# Fitting a minibinder to SH3 domain-binding glutamic acid-rich-like protein

The binder covered a mostly helical surface of SH3 domain-binding glutamic acid-rich-like protein, where a hydrophobic patch lay between basic side chains and a cluster of acidic ones. The binder itself was an 85-residue miniprotein that faced this surface with its second and third helices.

Target sequence: MSAEIQVYISGSSGSQEIKKKQQRIIMILDGIKCNYSQVDISSDSDAKDKMREIVGDPHALPPQICRGDSYCGNYEAFDEAVESETLKEFLGI

Starting binder: LDEFIRGLTATGARTLIAIINSTISTIVDLYMMAKRRKNWVEAHLGGRGAKEVAELKAIMQTLFEMDKALRRIRKKLKERLAELQ

A model of the two together, with the target as the first chain:
Amino acid sequence: MSAEIQVYISGSSGSQEIKKKQQRIIMILDGIKCNYSQVDISSDSDAKDKMREIVGDPHALPPQICRGDSYCGNYEAFDEAVESETLKEFLGI
Amino acid sequence: LDEFIRGLTATGARTLIAIINSTISTIVDLYMMAKRRKNWVEAHLGGRGAKEVAELKAIMQTLFEMDKALRRIRKKLKERLAELQ
Repeated sequence: MSAEIQVYISGSSGSQEIKKKQQRIIMILDGIKCNYSQVDISSDSDAKDKMREIVGDPHALPPQICRGDSYCGNYEAFDEAVESETLKEFLGI
Repeated sequence: LDEFIRGLTATGARTLIAIINSTISTIVDLYMMAKRRKNWVEAHLGGRGAKEVAELKAIMQTLFEMDKALRRIRKKLKERLAELQ
């Protein structure tokens, strides 16, 4: 089975804000030794559609954090979980 | 730290938050540079690069801890700013 936590990202985003959010998620997940995989939607419309289906928003933009087919949250929810020290609950691990 | 924060004006708190945000951005850049180097060493040098990989992992861990500490300070500054409004 692939890693349970999946981070949907765009590898070709022109937005510096999106790029920095993606990088910070990676840094934090590495730091807590979480097994995760990255799913790059920039050239994969099926992955983009799946991300938006999981989120429940046809306009959702990366980054989005998912556990299998369940939605964990966006960057802002992730950051709040880090600050509140509830990240494992946020991720369902 | 709490005593220092209680003494801040709203302008002072906002200024420190801006500095922290800029510092966090730099920390993330440095982290990703170290990770890219670590990945390259692992892919091309194998066991010969083990010492450098260990050093890069230690740098990455230090940067992660700095980000964590700065976020805690930023949270307190945001709380103080809310009290002043």

Helix 2 ran along target K20, Q23, R24, M27 and D30. Helix 3 crossed target I28, G31 and I32 and reached the acidic D79, E83 and E85.

Each mutant was made from, and compared with, the best design up to that point, called the parent sequence. All structures and outcomes were computed, and none was measured.

## Mutant 1: M32Y+K68M

M32Y+K68M ranked higher than the start and became the parent sequence. On helix 2, tyrosine kept the methionine's contact with target Q23 and also reached I26. On helix 3, K68 had lacked a steady partner, whereas M68 rested against target V82, a natural match for a nonpolar side chain. Binder R72 and R74 each lost a salt bridge. Either change could have supplied the gain.

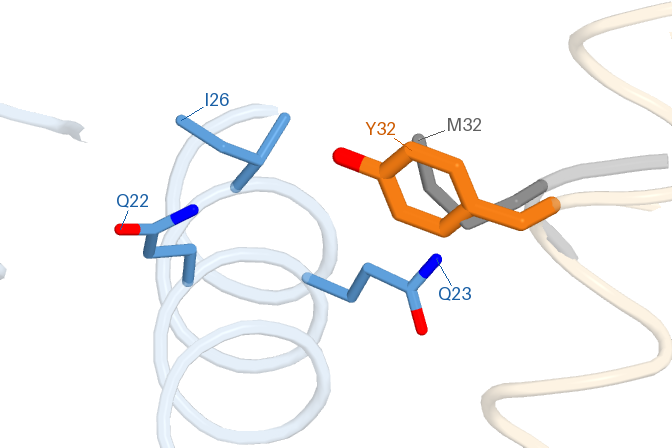
M32Y beside target Q22, Q23 and I26, with the old side chain gray, the new one orange and target residues blue. Dashes in these pictures mark polar contacts in a single prediction; the text goes by what most predictions agree on, which may be fewer bonds.

## Mutant 2: D29Q+M68W

D29Q+M68W left computed binding about level and was not kept. Tryptophan extended beyond target V82 to I28 and I32, while the neutral glutamine gave up the salt bridge from binder D29 to target K20. Extra hydrophobic contact may have offset the lost charge pair.

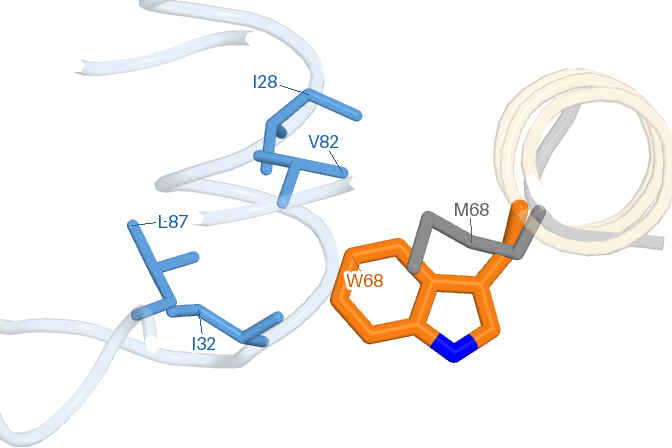
M68W among target I28, I32, V82 and L87.

## Mutant 3: F64L+K75R

F64L+K75R came out far behind in the prediction. The phenylalanine on helix 3 had covered target I28, G31 and I32, while leucine touched M27 and no longer reached I32. Binder Y31 also lost its hydrogen bond to target D30. Arginine engaged target E83 and S84, which K75 had only grazed, but this did not rescue the pair.

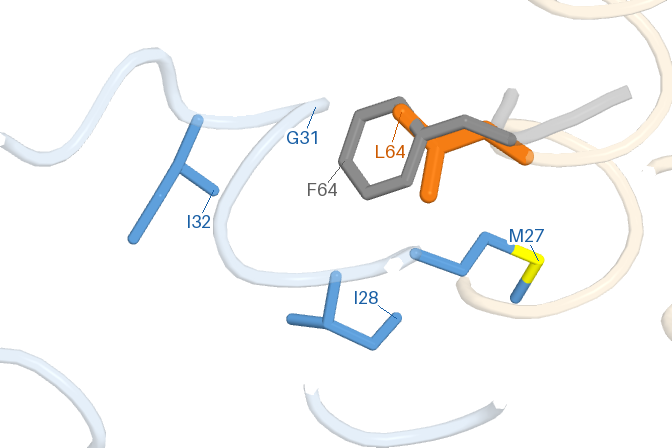
F64L against target M27, I28, G31 and I32.

## Mutant 4: D67W+R71Y

Computed binding went down with D67W+R71Y. These helix 3 positions had formed salt bridges with target R24 and D79, respectively. Tryptophan instead lay against target M27, I28 and V82, and tyrosine hydrogen-bonded to target D79. Binder F64 lost touch with target I32, so the bulky rings may have disturbed the fit as well as removing charge pairs.

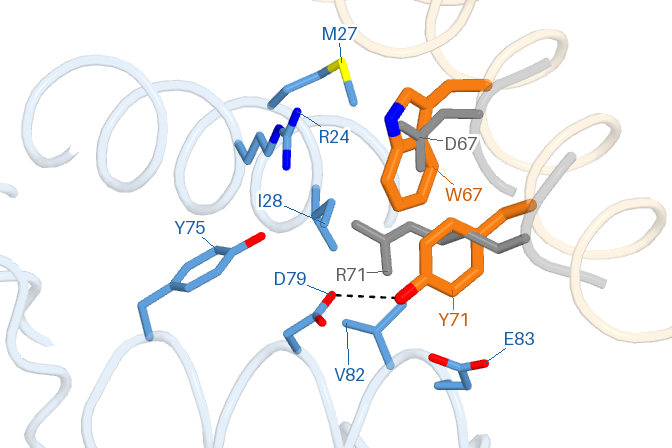
D67W+R71Y near target R24, M27, I28, D79, V82 and E83.

## Mutant 5: F64L

On its own, F64L ranked lower. Leucine again traded target I32 for M27, and binder Y31 again let go of target D30. This isolated a cost at position 64. Because glycine has no side chain, target G31 probably left a flat spot better suited to a broad ring than to a branched chain.

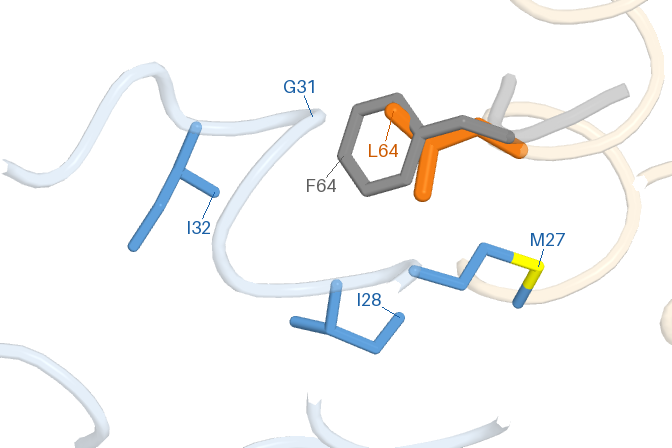
F64L beside target M27, I28, G31 and I32.

## Mutant 6: Y32M+K75R

Y32M+K75R came out ahead and was carried forward. The restored methionine kept target Q23 but lost I26. Where K75 had only brushed the surface, arginine hydrogen-bonded to the backbone of target E83 and formed a salt bridge with E85. That plausibly suited this acidic edge, although K75R was never tested alone and had also been part of the steep drop in mutant 3.

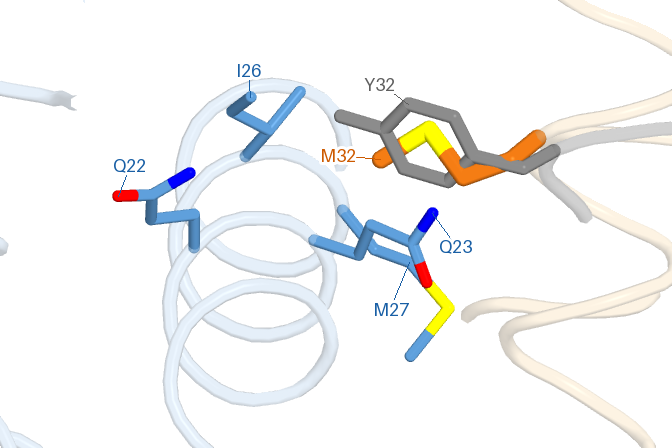
Y32M near target Q22, Q23, I26 and M27.

## Mutant 7: Y31W+R36L

Y31W+R36L was predicted to be harmless but no better, so the parent sequence stayed. On helix 2, tryptophan added contact with target I26 but lost the tyrosine's hydrogen bond to target D30, and binder K35 lost its salt bridge there too. Gains and losses may have balanced. Binder position 36 had little contact with either side chain.

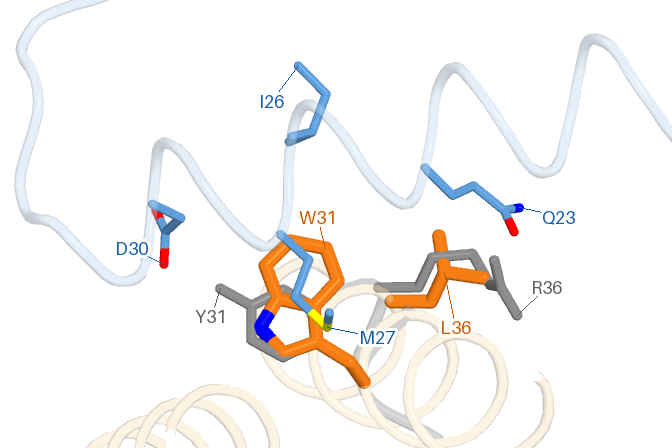
Y31W+R36L alongside target Q23, I26, M27 and D30.

## Mutant 8: F64S

F64S sent computed binding down sharply. Serine hydrogen-bonded to the backbone of target M27 but abandoned I28, G31 and I32. Together with F64L, this suggested that the patch needed a large hydrophobic face, which leucine partly supplied and a small polar residue could not.

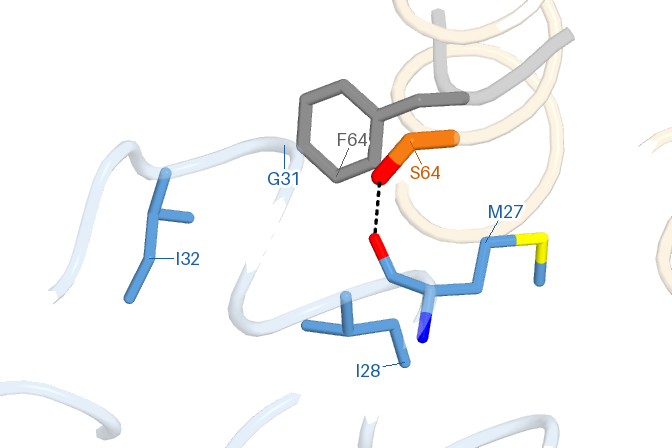
F64S facing target M27, I28, G31 and I32.

## Mutant 9: S25E+V28D

S25E+V28D ranked far lower. Glutamate replaced the serine's hydrogen bonding to target K20 with a salt bridge, but binder D29 lost its own bridge to that lysine. Valine had nestled among target Q23, R24 and M27, and aspartate retained only M27. Placing a charge in that snug site was a likely cost.

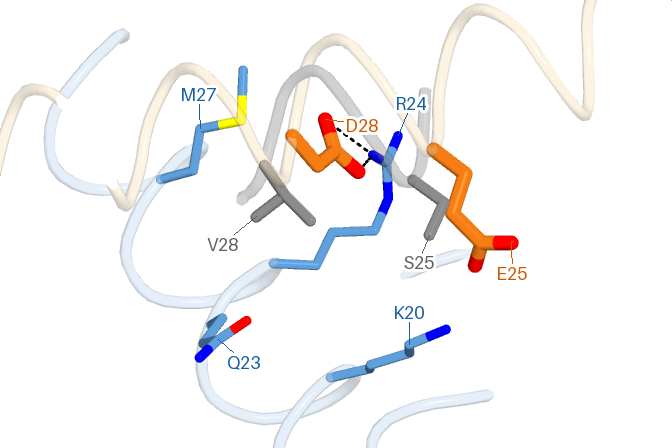
S25E+V28D next to target K20, Q23, R24 and M27.

## Mutant 10: R71S

R71S was predicted to be helpful and joined the parent sequence. Arginine had formed salt bridges with target D79 and E83 and touched V82. Serine gave these up and hydrogen-bonded to target R24, which also gained a salt bridge from binder D67 and contact with binder I24. Removing a long, positive neighbor may have let the target's arginine settle into the interface.

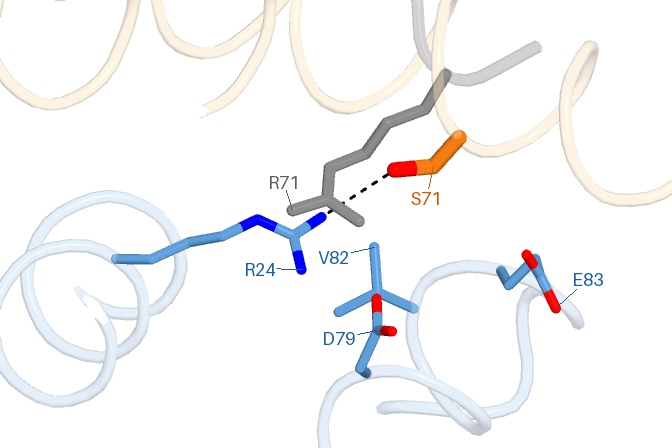
R71S among target R24, D79, V82 and E83.

## Mutant 11: Y31L+D67L

Y31L+D67L fell behind in the prediction. Binder L31 still touched target M27, and L67 still touched target I28. However, the hydrogen bond to target D30 and the salt bridge to target R24 were gone. Nonpolar contact apparently could not replace these polar links, though their separate costs were unresolved.

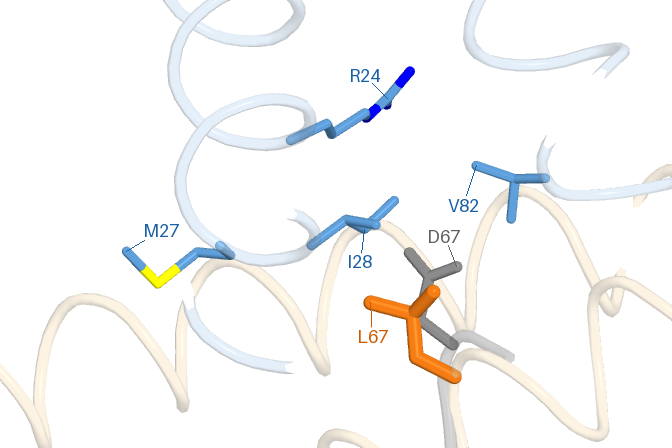
D67L near target R24, M27, I28 and V82.

## Mutant 12: I27H+R75Y

I27H+R75Y ranked about the same and was set aside. Histidine only skimmed target M27, where the isoleucine had rested. Tyrosine lay against target E83 and S84, without the arginine's hydrogen bond or its salt bridge to target E85. Neither polar link seemed essential.

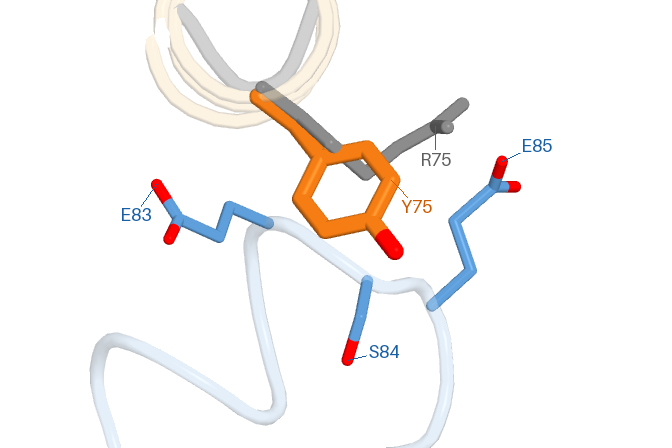
R75Y beside target E83, S84 and E85.

## Mutant 13: V28D+R74K

V28D+R74K was predicted to be very harmful. Aspartate formed a salt bridge with target R24 but lost Q23, while lysine kept the bridge to target E83 and lost the one to D79. Both mutants containing V28D had now fallen steeply, which pointed to a need for nonpolar packing there, although neither isolated the change.

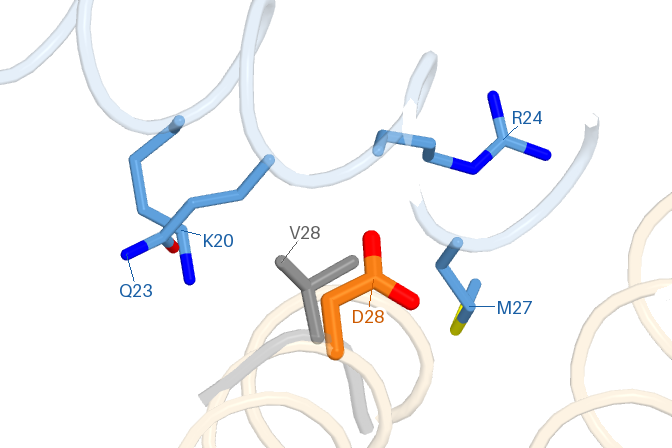
V28D among target K20, Q23, R24 and M27.

## Mutant 14: T62M+R74A

Computed binding held steady with T62M+R74A, and the parent sequence was retained. Binder position 62 had no stable contact before or after. Alanine removed salt bridges to target D79 and E83, but also a positive charge near target R24, perhaps an even trade. This tolerance made V28D the likelier culprit in mutant 13.

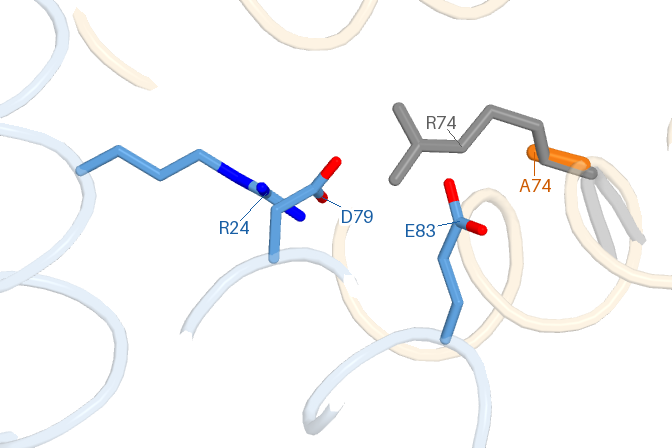
R74A near target R24, D79 and E83.

## Mutant 15: R75K+E79D

R75K+E79D came out even in the prediction and was not adopted. Lysine stayed against target E83 but lost the backbone hydrogen bond there and the salt bridge to E85. Binder position 79 had no lasting partner with either acid. This end of helix 3 again looked forgiving.

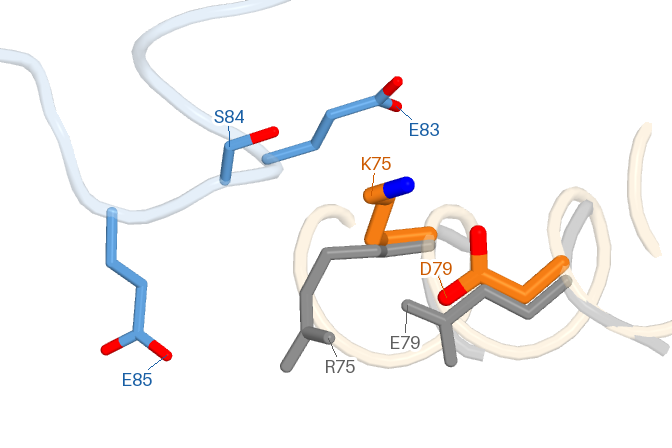
The binder's R75K+E79D with target E83, S84 and E85.

## Mutant 16: I24Q+D67H

I24Q+D67H ranked lower. Glutamine lost the isoleucine's contact with target R24, and histidine offered that arginine a hydrogen bond in place of a salt bridge. Binder S71 lost its hold on it too. Every mutant that replaced D67 had fallen behind, suggesting that its negative charge mattered, though each carried a second change.

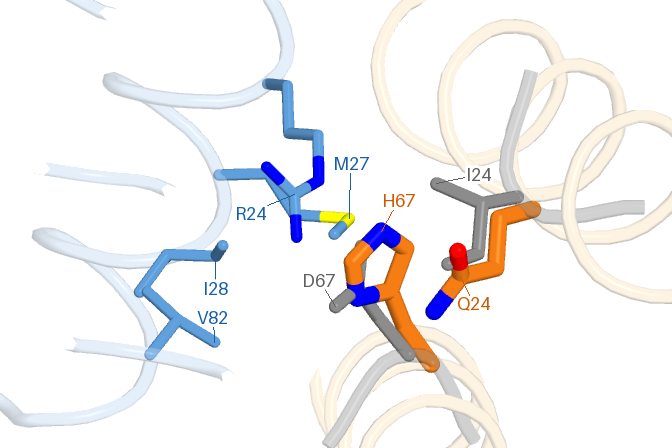
I24Q+D67H around target R24, M27, I28 and V82.

## Mutant 17: V28L

V28L was predicted to be neutral and was not kept. Leucine preserved the valine's contacts with target Q23, R24 and M27 and added K20, while binder Y31 lost its hydrogen bond to target D30. The site appeared to accept a larger nonpolar side chain without rewarding it.

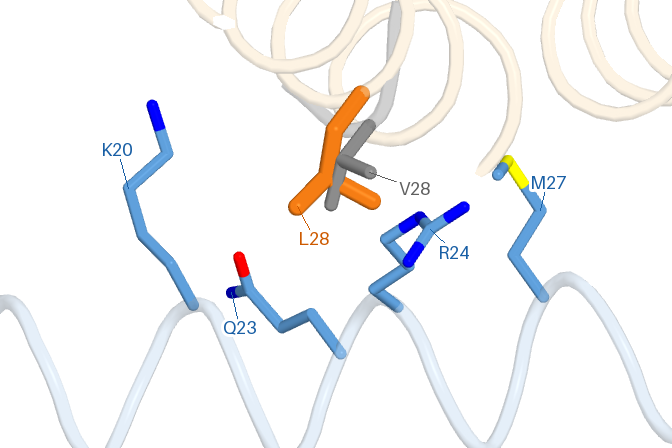
V28L against target K20, Q23, R24 and M27.

## What this target wants from a binder

The best design was mutant 10, which carried K68M+R71S+K75R relative to the start and ranked far higher, with a confidently predicted interface.

Final binder: LDEFIRGLTATGARTLIAIINSTISTIVDLYMMAKRRKNWVEAHLGGRGAKEVAELKAIMQTLFEMDMALSRIRRKLKERLAELQ

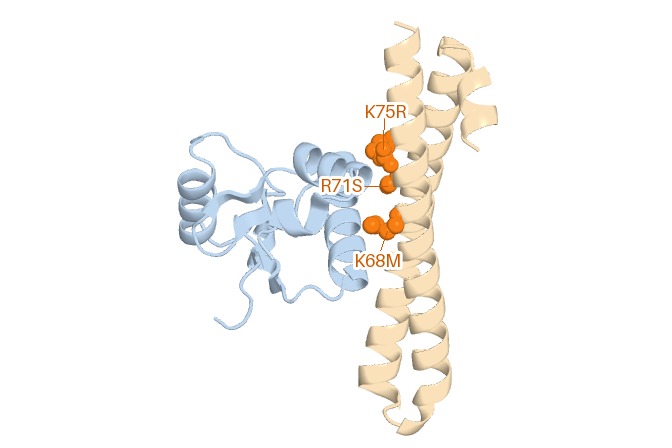
The final complex, with the target pale blue, the binder pale orange and side chains that differ from the start as orange spheres.

The predictions favored hydrophobic anchors on both helices: phenylalanine at binder position 64, over target I28, G31 and I32, and valine or leucine at binder position 28, against target Q23, R24 and M27. Binder M68 extended the nonpolar contact to target V82.

Around these anchors, they favored accommodating target R24, with aspartate at binder position 67, a small serine at 71 and isoleucine at 24. The best design also paired binder S25 and D29 with target K20, and binder Y31 and K35 with target D30. Binder positions 74 and 75 tolerated losing their salt bridges to the acidic edge.

The predictions argued against shrinking binder F64 or keeping arginine at 71. On the less direct evidence of paired changes, they also disfavored placing an acid at binder position 28 or removing the one at 67.